# Mutating a minibinder against formylmethanofuran dehydrogenase subunit C

The target is formylmethanofuran dehydrogenase subunit C from Nocardiaceae.

Target sequence: MAPMTAVPVDSAPVTLSTKSFDLDITETRDFNAALQSTEAPSSVSVSRPAGKHALACGLNQPIDVTIDGHVGYYCAGMNQQASVTVNGNAGVGVAENMMSGTVRVRGDASQSAGATAHGGLLVVEGNAAARCGISMKGVDIVVGGNIGHMSAFMGQAGRLVVLGDAGEALGDSLYEARLYVRGTVASLGADCIKKEMRPEHLVELQELLGAAGFDADPREFTRYGSARSLYNFHVDNASAY

Starting binder sequence: KFTKEQIEDSTKDAKKKFKFLKKANKDGDDDDFFDFDDDDGFSEEELEEAFEELMEVFEDMLNQ

Predicted starting complex, target first:
Amino acid sequence: MAPMTAVPVDSAPVTLSTKSFDLDITETRDFNAALQSTEAPSSVSVSRPAGKHALACGLNQPIDVTIDGHVGYYCAGMNQQASVTVNGNAGVGVAENMMSGTVRVRGDASQSAGATAHGGLLVVEGNAAARCGISMKGVDIVVGGNIGHMSAFMGQAGRLVVLGDAGEALGDSLYEARLYVRGTVASLGADCIKKEMRPEHLVELQELLGAAGFDADPREFTRYGSARSLYNFHVDNASAY
Amino acid sequence: KFTKEQIEDSTKDAKKKFKFLKKANKDGDDDDFFDFDDDDGFSEEELEEAFEELMEVFEDMLNQ
């Protein structure tokens, strides 16, 4: 039998099983391994994260993880299916390279939130910082507050929704990602332009705001997108980093 | 579910982005690089260690 790490203390098959971890007791590597071997449906409660890095990485089951406190770098990185909620702030690179699932930060996120993510939903209820959504490739990101400079840099696909203000060089080198900002934008990056808000964009934005749990009027937002989409001649542009 | 190719391509992108992030951190006065404590505790060493942990997860996914 493959070394199926320790089965959690609760294995109820019909109801949502529950597990608890205290990271003052359980080391990060053991915690991640336990989560990666946890079968859905499961609800996992995590105490005393204490700013530790790489928590809840590589989760490949649609389990529900709640972390009560601040987390460090790369929390929920490589998320494939899980629902991860941080009741606190998150450090650099939250939800980096997420492929699917949902990550919610109740507080602020640091730089590079959602970097390189291919899919799923990242919600930051507070502010995100510089390079939010850098190199996004299909993720949806909704930020309740502000984002910093160079956000969505080289964004190839996905949607970034910002209820607050955006810093300088928004959407530099942007391709097919769509950006929605309610607040002010300090400056637009190269190849990023204001675009018409059409009815389909209002519907899409309303759905994203609802999924993120925000009650905001999509008509208050401005849409931004790539000027380059008018000149792309091929759909596969892996060489266009 | 991820294909092996998608995972490998993601590793290359993550490494390039990580190098970009380290360079931007050195060039900027950007408090976004701080962890959440007030101790001036940003550590390039901790960032590198955390990134290596993330890459180990990535490697484990490739071996599944």

Every structure and outcome here comes from computational prediction, and no binding has been measured.

## F2→W

The first candidate is made from the starting design, which serves as the parent until a mutation improves on it. Binder F2, in the N-terminal loop, rests against target Q80 and M99. Introducing F2→W leaves the predicted affinity about the same, so the parent stays.

The tryptophan keeps target M99 and trades Q80 for H118. The backbone of binder S10 gains a hydrogen bond to target N97, while binder F36 and L54 lose some packing. The larger ring seems to rearrange contacts without a net benefit.

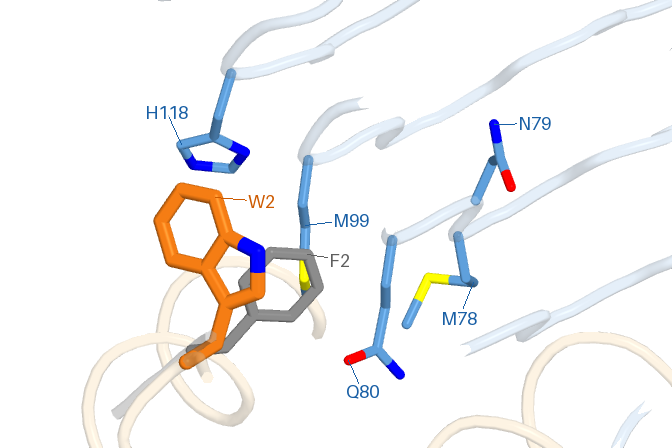
F2→W near target Q80, M99 and H118, with the old side chain in gray, the new one in orange and target residues in blue. In every panel, a dashed line is a polar contact in that particular model; the text goes by what most predictions agree on, which may be fewer bonds.

## F36→Y

Binder F36, in the loop between the two helices, lies against target N89, A90 and G91. The short version for F36→Y: likely no change in binding, and the parent stays.

The tyrosine makes no lasting contact with the target. Elsewhere, binder F42 picks up target V92 and the backbone of binder S43 hydrogen-bonds to target Y73, though binder V57 loses target M78. The loop appears to have alternative ways to settle, making the F36 contact replaceable.

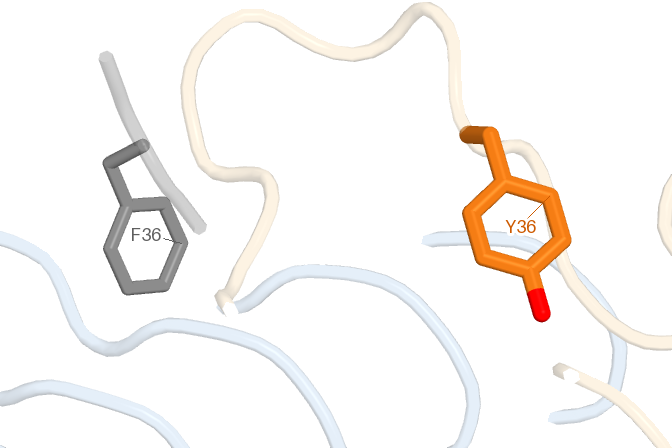
F36→Y, with the old binder laid onto the new pose and no target residue close enough to draw.

## E56→L

Binder E56, on helix 2, forms a salt bridge with target R29. In the model, E56→L renders the binder no more or less sticky toward the target, and it is not kept.

The leucine only grazes target R29, and binder F36 and L54 lose some packing. The salt bridge is probably worth little, as is common for charge pairs that compete with water.

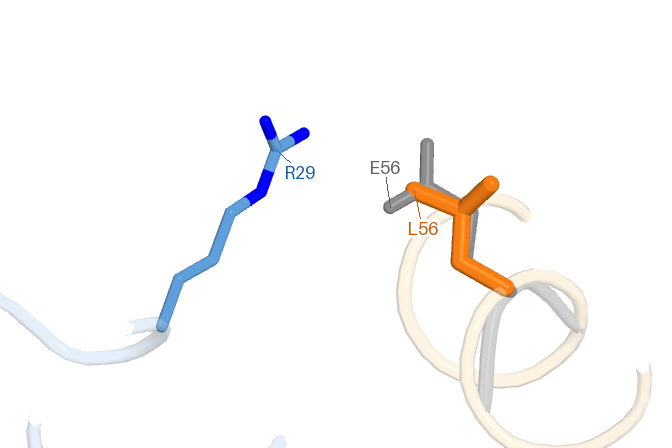
E56→L beside target R29.

## F33→I/L54→H

Binder F33, in the central loop, contacts target Q111. Binder L54, on helix 2, sits among target Y74, G77, M78 and E96. Introducing F33→I/L54→H sharply decreases the predicted affinity, and the parent stays.

The candidate has no reliable placement on the target, so its contacts cannot be read. A polar histidine may fit poorly where leucine meets the target's tyrosine and methionine, but the loop mutation could also contribute.

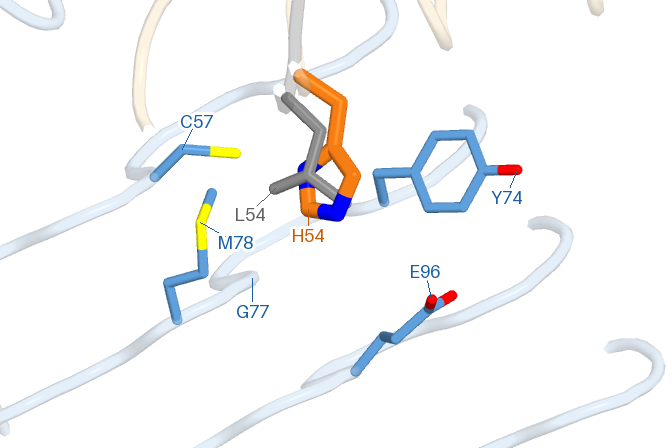
L54→H with target C57, Y74, G77, M78 and E96.

## L21→A

Binder L21, on helix 1, leans on target Q111. The short version for L21→A: likely worse binding, so it is dropped.

The model no longer docks the binder with confidence. Because this is a single mutation, the loss can be assigned to position 21. Alanine removes most of the leucine's nonpolar surface, which may be needed to cover the target or to hold the binder's own fold together.

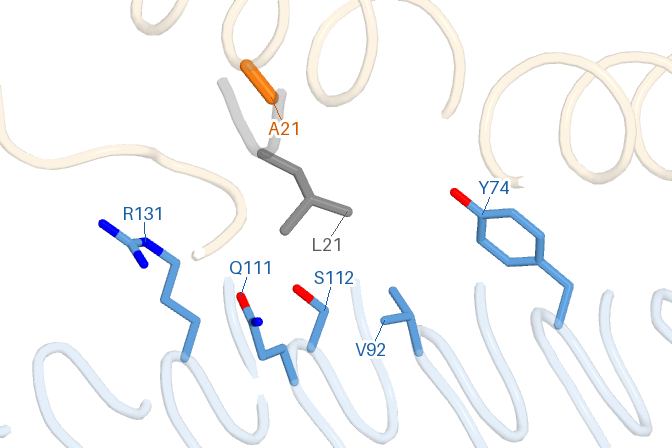
L21→A near target V92, Q111, S112 and R131.

## A14→I/A50→E

Binder A14, on helix 1, just reaches target E96. Binder A50, on helix 2, nestles against target H53, Y73 and Y74. In the model, A14→I/A50→E renders the binder less sticky toward the target, and the parent stays.

No dependable pose emerges. Isoleucine would bring nonpolar bulk toward an acidic group, and glutamate would push a charge among aromatic rings. Either could be costly, and this pair does not separate them.

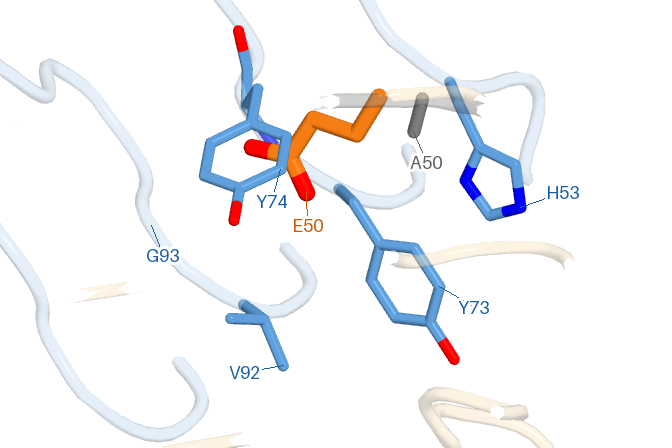
A50→E, laid onto the parent's pose, with target H53, Y73 and Y74.

## A50→F/V57→W

Both positions lie on binder helix 2, where A50 faces target H53, Y73 and Y74, and V57 meets target C57 and M78. Introducing A50→F/V57→W greatly decreases the predicted affinity, and neither mutation is kept.

The binder's position on the target becomes uncertain. The likely problem is crowding, since two large rings on the same face could hold the helix away from the target. How much each contributes is unknown.

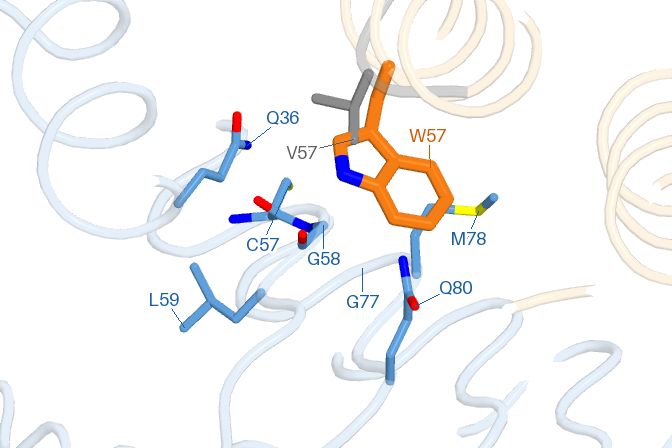
V57→W, laid onto the parent's pose, with target C57, G58, L59, M78 and Q80.

## L47→F/E56→Q

On helix 2, binder L47 contacts target Y73, Y74 and V92, while binder E56 pairs with target R29. The short version for L47→F/E56→Q: likely better binding. This candidate becomes the parent.

F47 meets the same target residues as the leucine, and Q56 only brushes target R29. Binder F20 loses target F153, and binder L54 loses target M78 and E96, so the contacts alone do not explain the gain. An aromatic ring may suit the target's tyrosines, and the neutral E56→L result hints that position 47 matters more, but neither mutation is tested alone.

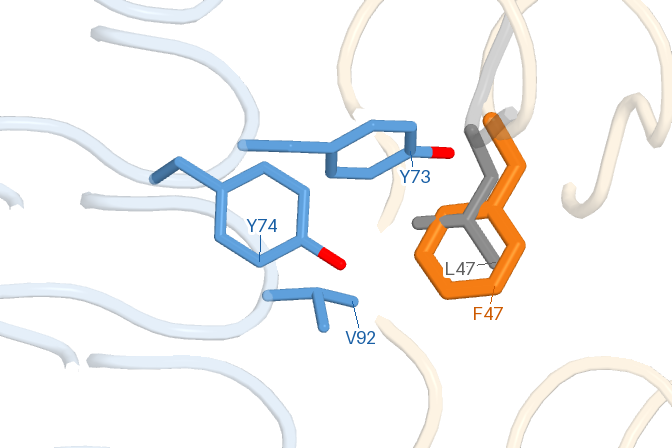
L47→F against target Y73, Y74 and V92.

## N25→M/D30→E

Binder N25, on helix 1, hydrogen-bonds to target Q111, and binder D30, in the central loop, forms a salt bridge with target R131. In the model, N25→M/D30→E leaves the binder about as sticky as before, so the parent stays.

M25 lightly touches target V92, and E30 finds no consistent partner. Both polar interactions disappear at no clear cost, which suggests that neither anchors the complex.

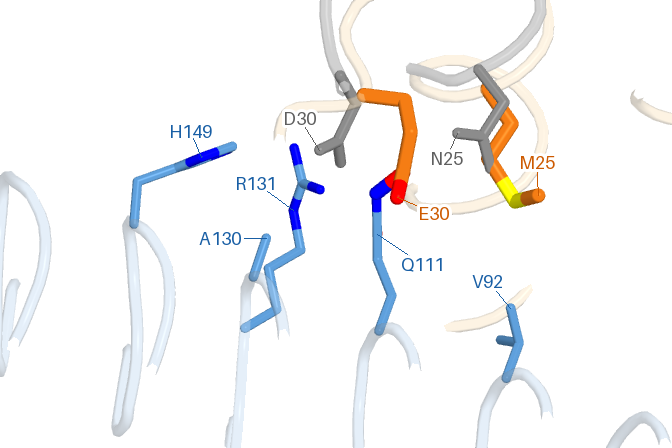
N25→M/D30→E near target V92, Q111, R131 and H149.

## A14→S

In the current parent, binder A14 on helix 1 sits at the edge of contact with target E96 and N97. Introducing A14→S greatly increases the predicted affinity, and this candidate becomes the parent.

The serine hydrogen-bonds to both target E96 and N97. Binder S10 now lies against target M78 and N97, and binder Q56 against target R29. In exchange, binder F47 and F51 lose target Y74, and binder E53 loses a salt bridge to target R29.

The gain belongs to this mutation alone. A hydroxyl probably satisfies the target's polar groups while adding little bulk, something the earlier isoleucine could not do.

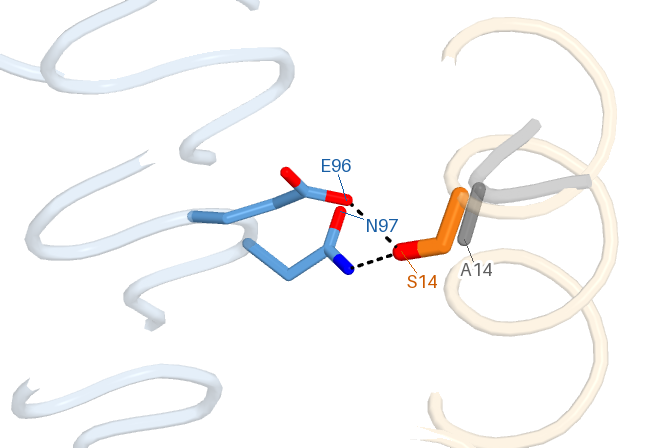
A14→S with target E96 and N97.

## L21→W/D31→H

Binder L21 now rests on target R131, and binder D31, in the central loop, skims target H149. The short version for L21→W/D31→H: likely much worse binding. The parent stays.

Neither new side chain holds a contact, and the binder sits differently on the target. Binder F20 loses target I134, while binder N25 and the backbone of binder F34 lose hydrogen bonds to target Q111 and S110, respectively. Taken with L21→A, this suggests that position 21 prefers a medium-sized side chain, although D31→H may share the blame.

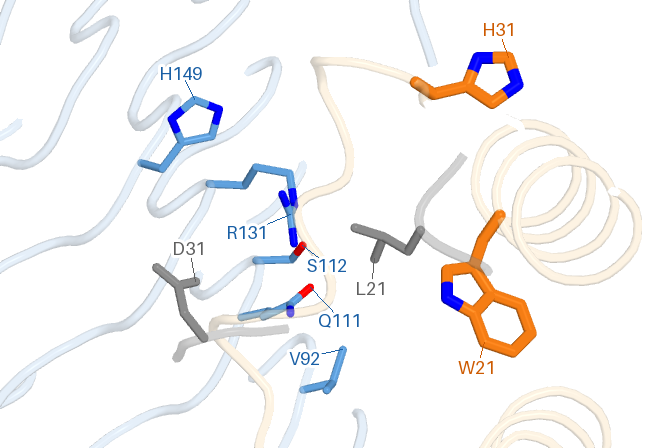
L21→W/D31→H near target Q111, R131 and H149.

## A50→T/L54→I

On helix 2, binder A50 still sits against target H53, Y73 and Y74, and binder L54 touches target Y74. In the model, A50→T/L54→I renders the binder far less sticky toward the target, and it is set aside.

The prediction gives no trustworthy pose. Threonine and isoleucine both branch at the β-carbon, which puts bulk near the backbone and favors helix less than alanine and leucine do. Either effect could disturb a close fit against target Y74.

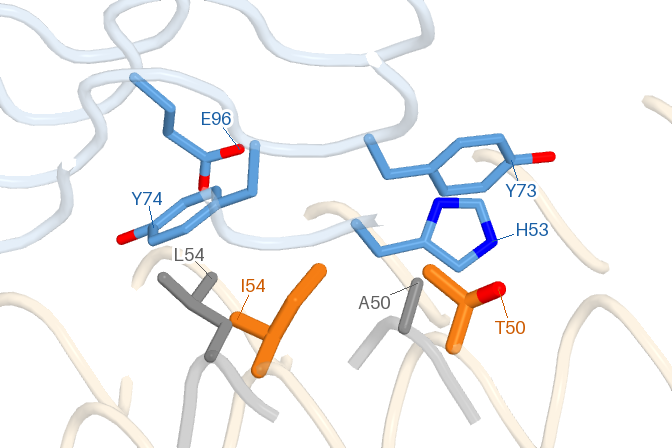
A50→T/L54→I with target H53, Y73, Y74 and E96.

## F20→V/F47→Y

Binder F20, on helix 1, covers target R131 and I134, and binder F47, on helix 2, contacts target Y73. Introducing F20→V/F47→Y sharply decreases the predicted affinity, so the parent stays.

V20 makes only marginal contact with target F153, whereas Y47 keeps target Y73 and adds V92. The binder moves: its F2 meets target S100, and its D13 and S14 hydrogen-bond to target H118 and T116, respectively. Binder S10 loses target M78 and N97, and binder N25 loses target Q111. Removing the ring at position 20 is the more plausible cause, though the added hydroxyl at 47 cannot be excluded.

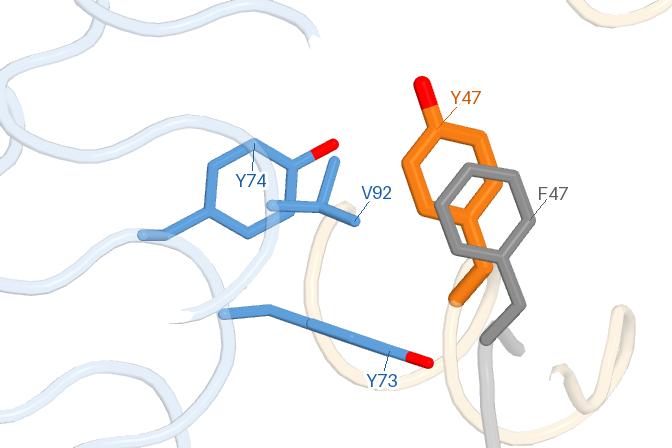
F47→Y with target Y73, Y74 and V92.

## F33→A/E53→Q

In this parent, binder F33 in the central loop lies against target Y73 and V92. Binder E53, on helix 2, only grazes target T28, H53 and A54. The short version for F33→A/E53→Q: likely better binding. Both mutations are carried forward in the new parent.

A33 is in slight contact with target Q111 and H149, and Q53 with target H53 and A54. Binder D32 gains packing against target H149, while binder N25 loses its hydrogen bond to target Q111 and binder F34 leaves target S110.

These contacts do not clearly account for the gain. The loop may settle more easily without the ring, or removing a charge may help this very acidic binder.

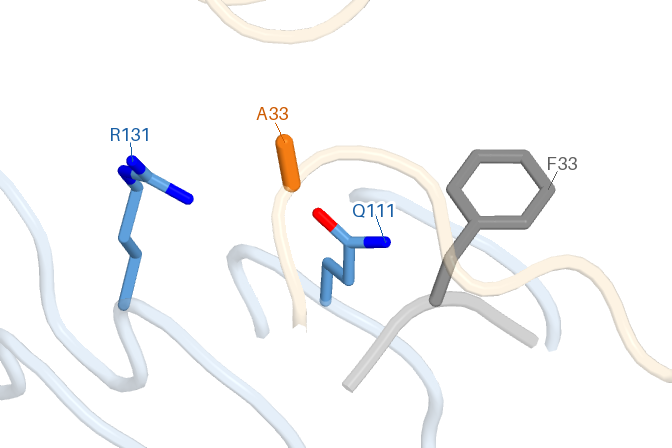
F33→A near target Q111 and R131, with the old binder laid onto the new pose.

## D9→E/S10→A

On helix 1, binder D9 has no persistent partner, and binder S10 sits against target M78 and N97. In the model, D9→E/S10→A renders the binder no more or less sticky toward the target, and the parent stays.

E9 just reaches target H118 and K137, A10 keeps the serine's contacts, and binder F36 picks up target Q111. Position 10 seems to work without a hydroxyl.

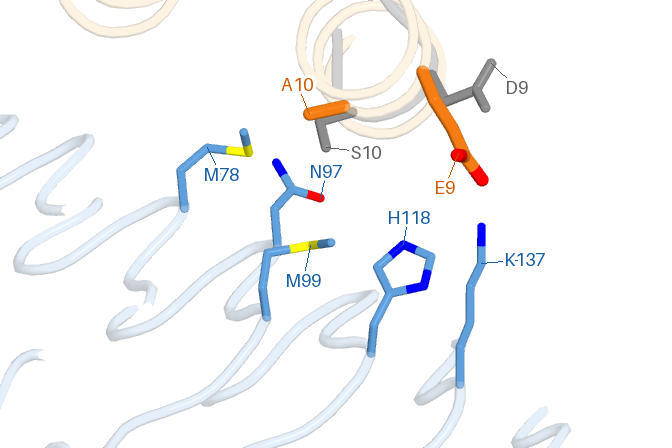
D9→E/S10→A near target M78, N97, H118 and K137.

## The final design

The best design carries A14→S/F33→A/L47→F/E53→Q/E56→Q. It is predicted to bind far better than the starting design, with a confidently modelled interface.

Final binder sequence: KFTKEQIEDSTKDSKKKFKFLKKANKDGDDDDAFDFDDDDGFSEEEFEEAFEQLMQVFEDMLNQ

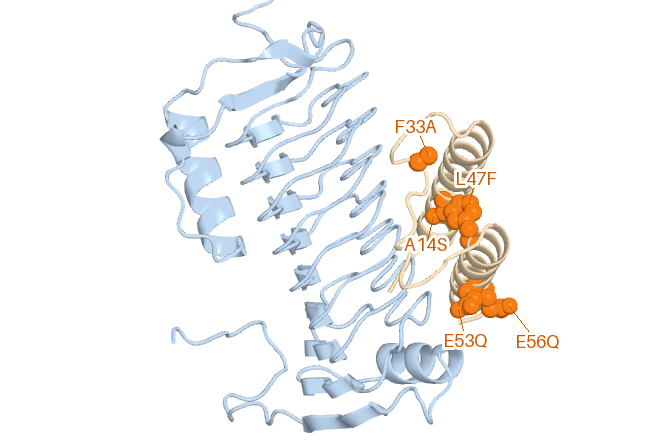
The final complex, with the target in pale blue, the binder in pale orange and the side chains that differ from the start as orange spheres.

## What the predictions favor for this target

On helix 1, the clearest preference is a small hydrogen-bonding residue at binder position 14, where serine engages target E96 and N97. Nearby, binder K17 and D13 form salt bridges with target E96 and K137, respectively, though neither is tested by mutation. The predictions favor keeping the ring of binder F20 against target R131, I134 and F153, and the medium-sized L21 against target R131.

On helix 2, they favor a close, largely nonpolar fit: binder F47 against target Y73, the small A50 against target H53, Y73 and Y74, L54 against target Y74, and V57 against target C57. Binder F58 and M61, also untested, cover target M78.

The N-terminus and central loop seem more forgiving. Binder position 2 accepts either phenylalanine or tryptophan, position 33 can be small, and the salt bridge from position 30 appears dispensable. On helix 2, positions 53 and 56 need no negative charge.

The predictions argue against trimming binder L21 to alanine. With less certainty, because these mutations come in pairs, they also argue against shrinking F20, adding large rings at 21 or 57, placing nonpolar bulk at 14, enlarging A50, or putting a polar or β-branched residue at 54.